The target is a cobalamin-dependent protein from Streptomyces.

Target sequence: MKILLSGTASDSHTWNLVYLGLFLEERGHDIVALGPCVSPRLLTAACRRHAPDAVVLSSVNGHGYRDALAAVRALRAEPGLGALPVAVGGKLGTA

Starting minibinder sequence: QSLLEDILRAFFYQGIDEDITSFGYASGPRRAVPLRYENGEFTPFPPPNVESEEELEEAAAAEPDEDIVELANRVAREAREELRNQ

In silico complex, binder last:
Amino acid sequence: MKILLSGTASDSHTWNLVYLGLFLEERGHDIVALGPCVSPRLLTAACRRHAPDAVVLSSVNGHGYRDALAAVRALRAEPGLGALPVAVGGKLGTA
Amino acid sequence: QSLLEDILRAFFYQGIDEDITSFGYASGPRRAVPLRYENGEFTPFPPPNVESEEELEEAAAAEPDEDIVELANRVAREAREELRNQ
Repeated sequence: MKILLSGTASDSHTWNLVYLGLFLEERGHDIVALGPCVSPRLLTAACRRHAPDAVVLSSVNGHGYRDALAAVRALRAEPGLGALPVAVGGKLGTA
Repeated sequence: QSLLEDILRAFFYQGIDEDITSFGYASGPRRAVPLRYENGEFTPFPPPNVESEEELEEAAAAEPDEDIVELANRVAREAREELRNQ
């Protein structure tokens, strides 16, 4: 499967993205890695260009829920991307 | 081999420490269903740090996908067993 892997807009961490990319490649997936600090606009543009089967977002800075919500909203509003599966994980926020 | 299973394992193995690992999943045209890993289980929960009234209404209106919650918990149990056998 083709997976677009991205950090979130406010998060500059990369170790989490490197780990996820290697793990998923080992399982036979093709990874399009966008790196950290990706805005919703950059994310939607990359999804149109690469046409992935799924999006994986990761954040470990504690603001990941808000950033991911904005990213998912942008994808759902973009023509042709509204059904794209999105998984978000990491340390997205504390209780 | 399921794509979603591979993704869940990746997050679980990355986040296995004393910290709480959080997952959110949005499948197809549906809204995101945030899950939190706590006390050995993934459970649906309201997203933290939601400040806008619009975001709160969306979170409250979201319905958990029972298949995703069950899948996430099965994968977590399998991954924990894999780690114990290493």

All structures and changes in binding described here are computational predictions, not measurements.

## Variant 1

The binder substitutions L35R and E55A leave predicted affinity about the same. Position 35, in the second strand, has no stable target contact with either side chain. In the second helix, E55 rests against target L69 and forms a salt bridge with target R73, and alanine gives up both. These contacts appear dispensable, and the starting design remains the baseline.

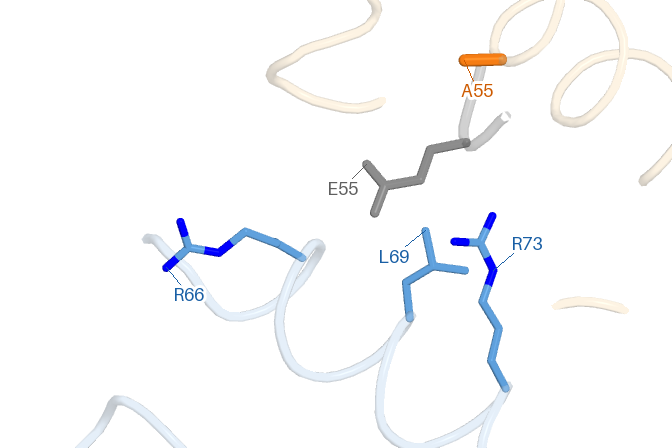
E55A beside target R66, L69 and R73, with the old side chain in gray, the new one in orange and target residues in blue. Here and below, any dashes link polar atoms that lie close in one sampled model; a bond that most other predictions lack is treated as absent in the text.

## Variant 2

With Q14H and D19G, predicted binding is essentially unchanged. Q14, in the binder's first helix, lies against target W15, N16, Y19 and L20 and hydrogen-bonds to the N16 backbone. Histidine keeps only the packing on N16 and Y19, while glycine at loop position 19 removes a marginal contact with target K91. The glutamine's hydrogen bond thus seems nonessential. Neither substitution is kept.

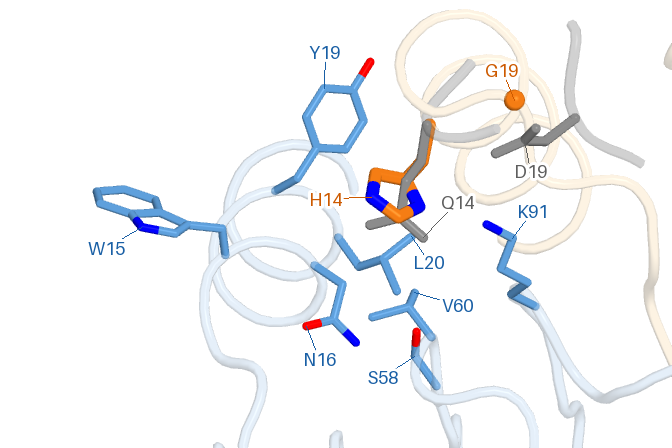
Q14H and D19G with target W15, N16, Y19, L20, S58, V60 and K91.

## Variant 3

Combining Y13E, Q14A and I20E makes no appreciable difference to predicted affinity. In the first helix, E13 still lies against target Y19 and F23 and adds a backbone hydrogen bond to Y19, whereas A14 reaches only Y19. Loop residue 20 loses a faint contact with target K91. This end of the helix evidently tolerates smaller side chains, and the baseline stands.

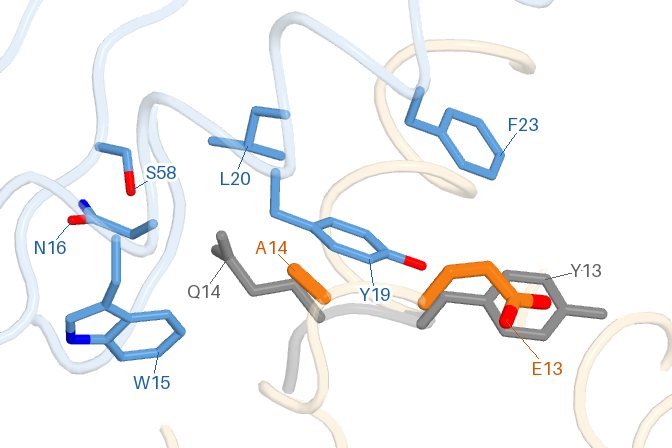
Q14A and Y13E with target W15, N16, Y19, L20, F23 and S58.

## Variant 4

Predicted affinity rises with I20H, P34F and F45W. In the second strand, P34 touches target Y65, and phenylalanine extends that contact to L69. Tryptophan at loop position 45 reaches target T94 and A95, where the smaller phenylalanine had no lasting contact. H20 only grazes target G90. The larger rings plausibly bury more surface, although their contributions cannot be separated. This variant becomes the baseline.

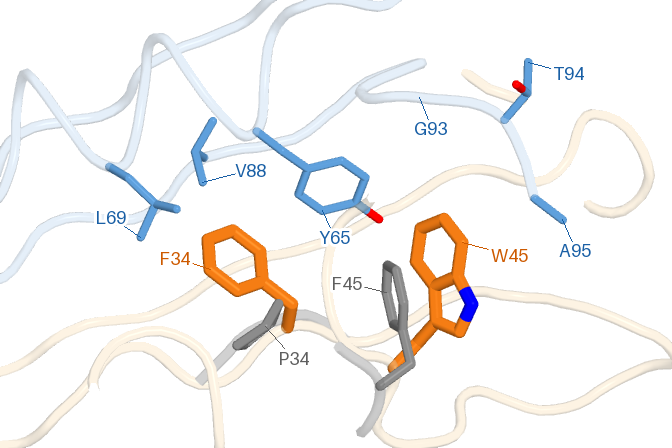
P34F and F45W with target Y65, L69, V88, G93, T94 and A95.

## Variant 5

A10G, A32S and E58D together leave predicted binding near the baseline. In the first helix, glycine replaces A10's packing on target F23 with light contacts to Y19, L20 and F23. Loop residue 32 slips away from target L69, and the shorter D58 in the second helix loses the salt bridge to target R73. A new salt bridge between binder D6 and target R27 may compensate. The substitutions are dropped.

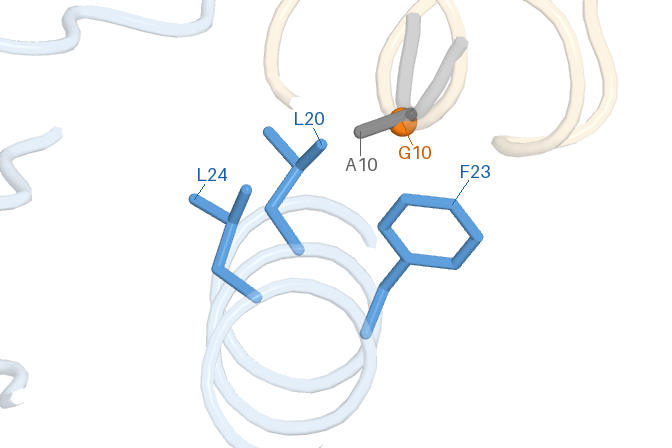
A10G with target L20, F23 and L24.

## Variant 6

The pair T21L and S22T gives stronger predicted binding. Both sit in the binder's first strand, which pairs with the target backbone. L21 packs against target G90, which threonine only brushed. T22 preserves serine's backbone pairing with G90 and its packing on target L92, and adds hydrogen bonds to the backbone of both. Threonine keeps a hydroxyl and favors strand geometry, so it may steady this pairing. Both substitutions are carried forward.

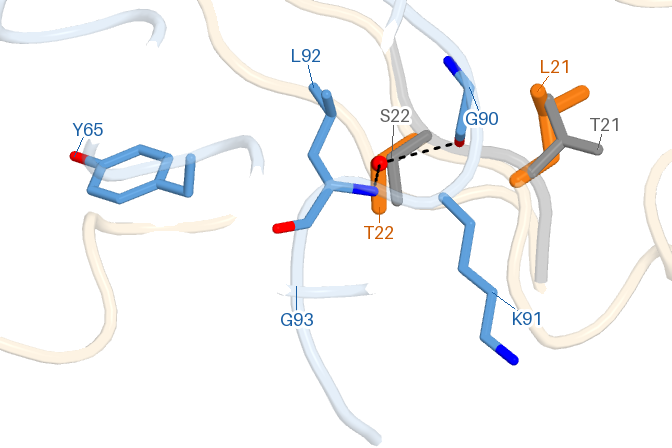
S22T and T21L with target Y65, G90, K91, L92 and G93.

## Variant 7

Predicted affinity falls with F23L, G24Q and F34I. In the first strand, leucine barely reaches target A87, on which F23 rested. Q24 retains the backbone pairing with target V88 and adds side-chain contact there. In the second strand, I34 largely loses target Y65. Binder F11 also loses target S58 and G90. Removing the aromatic rings or crowding the glycine site could each be responsible, and the baseline is retained.

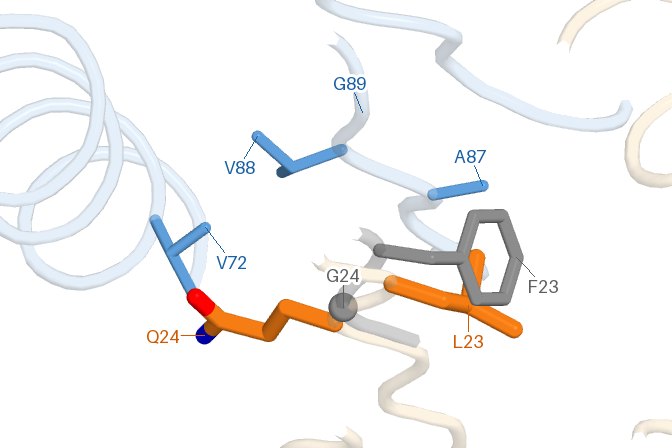
G24Q and F23L with target V72, A87, V88 and G89.

## Variant 8

For A10R, L21E and P29A, predicted affinity is lower. A10 fits against target F23 and L24, whereas arginine spreads over Y19, L20 and F23. Nearby, binder I7 loses target A87, and F11 loses target L20 and V56, suggesting that the long, charged side chain unseats the helix. E21 trades packing on target G90 for a salt bridge with K91, and loop residue 29 loses only glancing contacts. The variant is set aside.

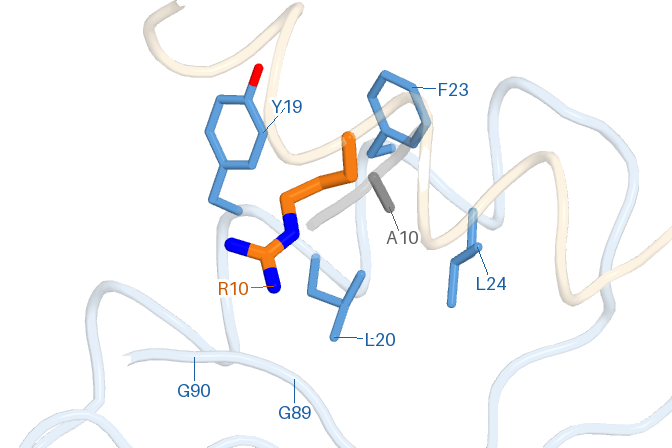
A10R with target Y19, L20, F23, L24, G89 and G90.

## Variant 9

With A10E and P48F, predicted binding is far weaker. Glutamate lies against target L20 and F23, a nonpolar setting poorly suited to a charge. Again I7 loses target A87 and F11 loses target V56, this time along with S58. Loop residue 48, without stable contacts in the baseline, gains a backbone hydrogen bond to target Y65. Since glycine was tolerated, position 10 probably needs to stay small and uncharged. The baseline is unchanged.

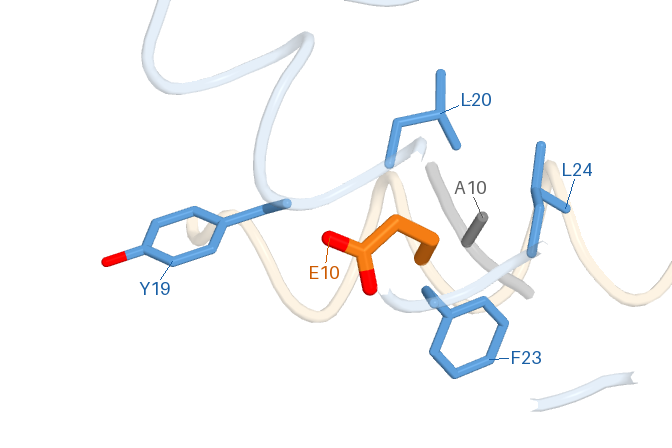
A10E with target Y19, L20, F23 and L24.

## Variant 10

Q14F and I16T, both in the first helix, lower predicted affinity. Phenylalanine keeps contact with target W15, N16 and Y19 and reaches V60, but loses L20 and the hydrogen bond to N16. T16 gives up isoleucine's packing on target G90. Histidine and alanine also lacked that hydrogen bond without a penalty, so the phenyl ring's bulk or the loss of I16 is a likelier cause. Neither substitution is adopted.

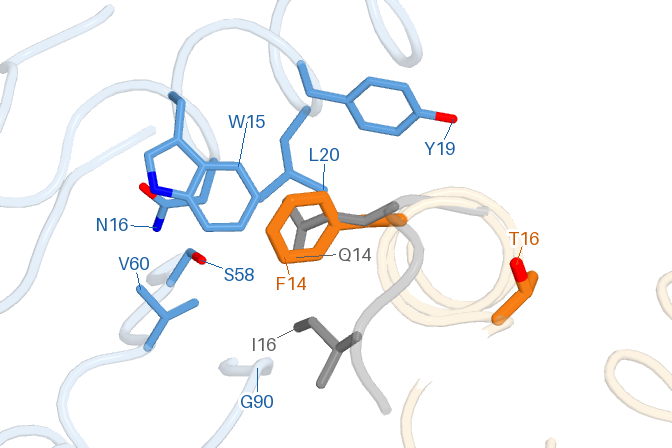
Q14F and I16T with target W15, N16, Y19, L20, S58, V60 and G90.

## Variant 11

Predicted affinity is higher with the loop substitutions A32I and P48E. Neither original residue has a stable target contact in the baseline. Isoleucine now meets target V72, a natural hydrophobic partner, and glutamate lies against target A95. Binder F34 also gains target A68, and the salt bridge from E58 to target R73 appears. These additions seem to outweigh losses elsewhere, including A26's hydrogen bond to target R76. This is the new baseline.

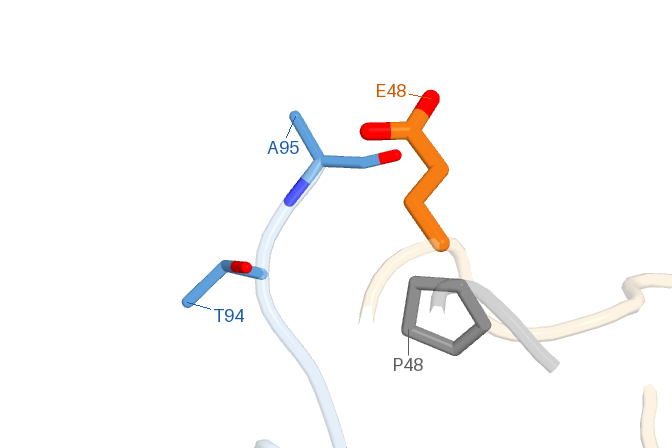
P48E with target T94 and A95, with the old binder superimposed on the new pose.

## Variant 12

L3N, E18S and R80L raise predicted affinity. Near the start of the first helix, N3 keeps leucine's contacts with target M1 and H29 but loses I3. Positions 18, in a loop, and 80, in the third helix, make no stable target contact before or after. Elsewhere, binder D19 gains a salt bridge with target K91, H20 meets G93, and the P29 backbone hydrogen-bonds to R76. Removing the charge at 18 may help its loop settle, but any such effect is indirect. All three substitutions join the baseline.

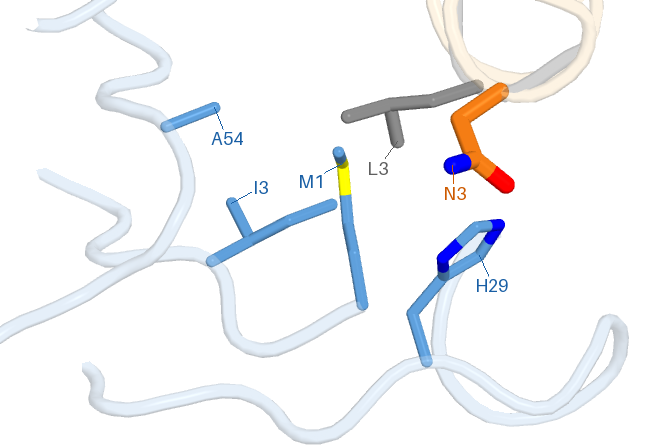
L3N with target M1, I3, H29 and A54.

## Variant 13

N3L with G15N leaves predicted affinity level. Leucine recovers target I3, and N15, in the same helix, lightly touches target K91, where glycine had no steady contact. Binder S18 gains a hydrogen bond to K91, while T22 loses its extra hydrogen bonds to target G90 and L92. The gains and losses may cancel, and the baseline is kept.

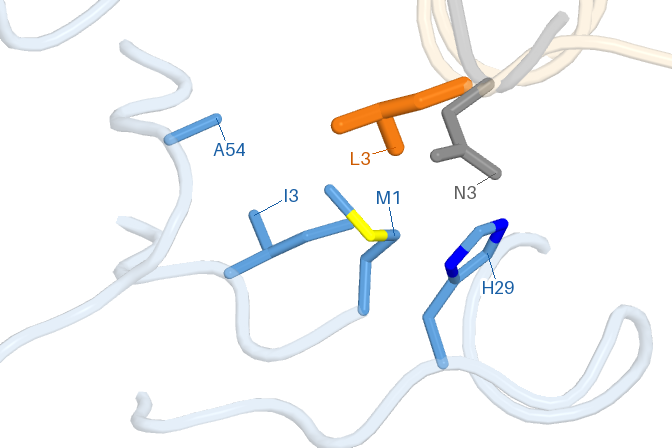
N3L with target M1, I3, H29 and A54.

## Variant 14

Predicted affinity falls sharply with D6E, I7T and F23Y. E6 preserves aspartate's contact with target R27 and hydrogen bond to H29, and Y23 still rests on target A87. The clearest local change is at position 7, where threonine touches A87 but loses isoleucine's packing on target V56. A smaller, polar side chain probably suits that hydrophobic surface poorly, though it is not tested alone. Binder D19 also loses its salt bridge to target K91. The variant is discarded.

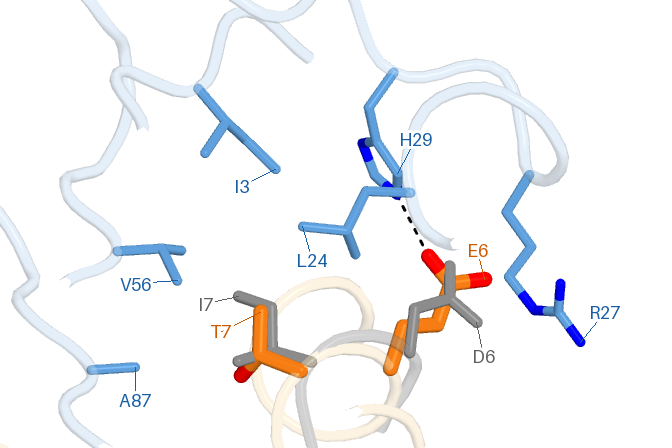
D6E and I7T with target I3, L24, R27, H29, V56 and A87.

## Variant 15

Pairing N3L with S27A has little effect on predicted binding. Leucine again regains target I3, and loop position 27 has no stable target contact as serine or alanine. This second neutral reversion suggests that the gain in variant 12 owes more to E18S, R80L or both than to L3N. The baseline stays.

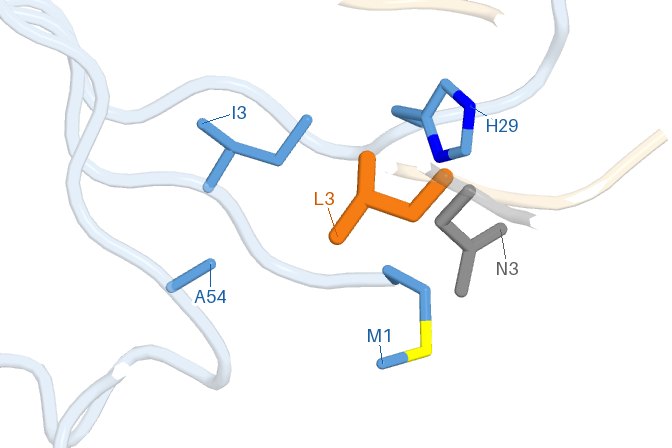
N3L with target M1, I3, H29 and A54.

## Variant 16

I7M, Q14F and L21T make predicted binding much weaker. Methionine keeps target V56 and adds I3 and A87, so broader contact is no guarantee of a better fit. F14 reaches target V60 but loses W15, L20 and the hydrogen bond to N16. Residue 21 only skims target G90 in either form. Binder F11 loses target S58, and D19 loses K91. Larger side chains may displace the helix, and both variants containing Q14F fare poorly. None of these substitutions is retained.

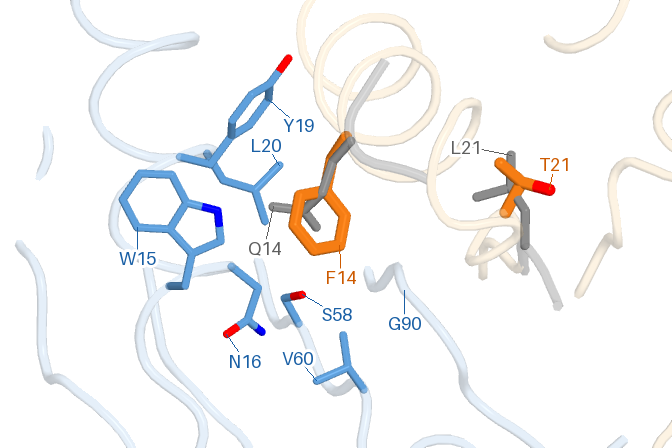
Q14F and L21T with target W15, N16, Y19, L20, S58, V60 and G90.

## Variant 17

With E51L and P64E, predicted affinity is lower. Both are loop positions without stable target contacts before or after, so local contacts do not explain the result. Binder Q14 loses its hydrogen bond to target N16, D19 loses K91 and H20 loses G93, perhaps through a change in the binder's own conformation. The baseline is retained.

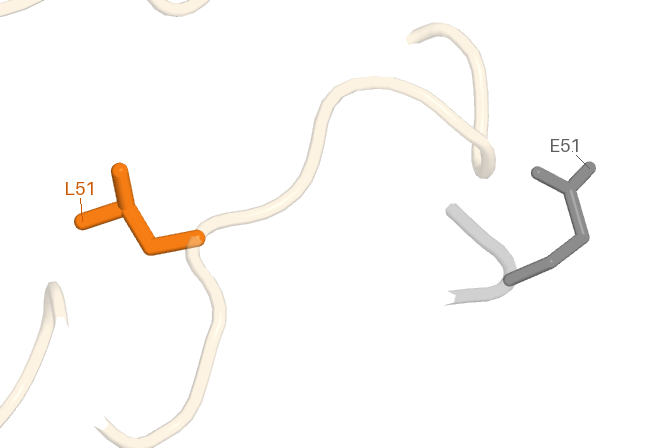
E51L, with the old binder superimposed on the new pose and no target residue close enough to draw.

## The final design

Variant 12 is the best design overall, with a confidently modelled interface and far stronger predicted binding than the start. It carries L3N, E18S, I20H, T21L, S22T, A32I, P34F, F45W, P48E and R80L.

Final sequence: QSNLEDILRAFFYQGIDSDHLTFGYASGPRRIVFLRYENGEFTPWPPENVESEEELEEAAAAEPDEDIVELANRVAREALEELRNQ

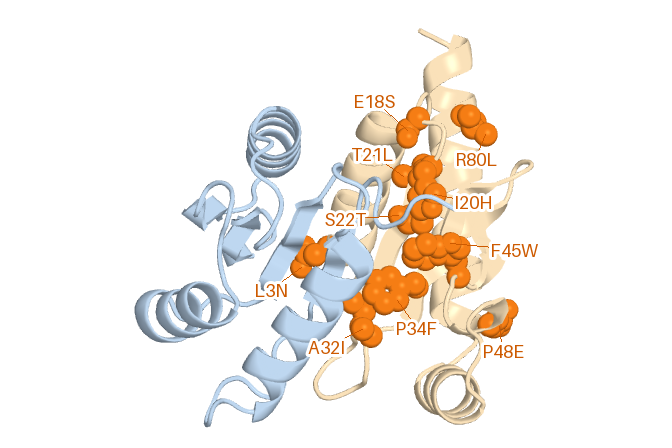
The final complex, with the target in pale blue, the binder in pale orange and side chains that differ from the start as orange spheres.

The predictions favor a binder that lays a helix on the target's hydrophobic surface and pairs a strand with its backbone. In the helix, they favor I7 against target V56, a small residue at position 10 against target F23, and F11 among target L20, V56, S58, V88 and G89. Positions 3, 13 and 14 allow more variety. In the strand, T22, G24 and A26 pair with target G90, V88 and V86, while F23 covers target A87.

Around this core, the predictions favor large nonpolar side chains: I32 on target V72, and aromatic F34 and W45 around target Y65 and L92. The salt bridge from D19 to target K91 accompanies the best design, whereas those to target R73 appear optional.

Because substitutions come in groups, the cautions are inferences. The predictions argue against large, charged residues at position 10, phenylalanine at 14, threonine or methionine at 7, and disturbing F23, G24 or F34. Even changes away from the interface can weaken predicted binding.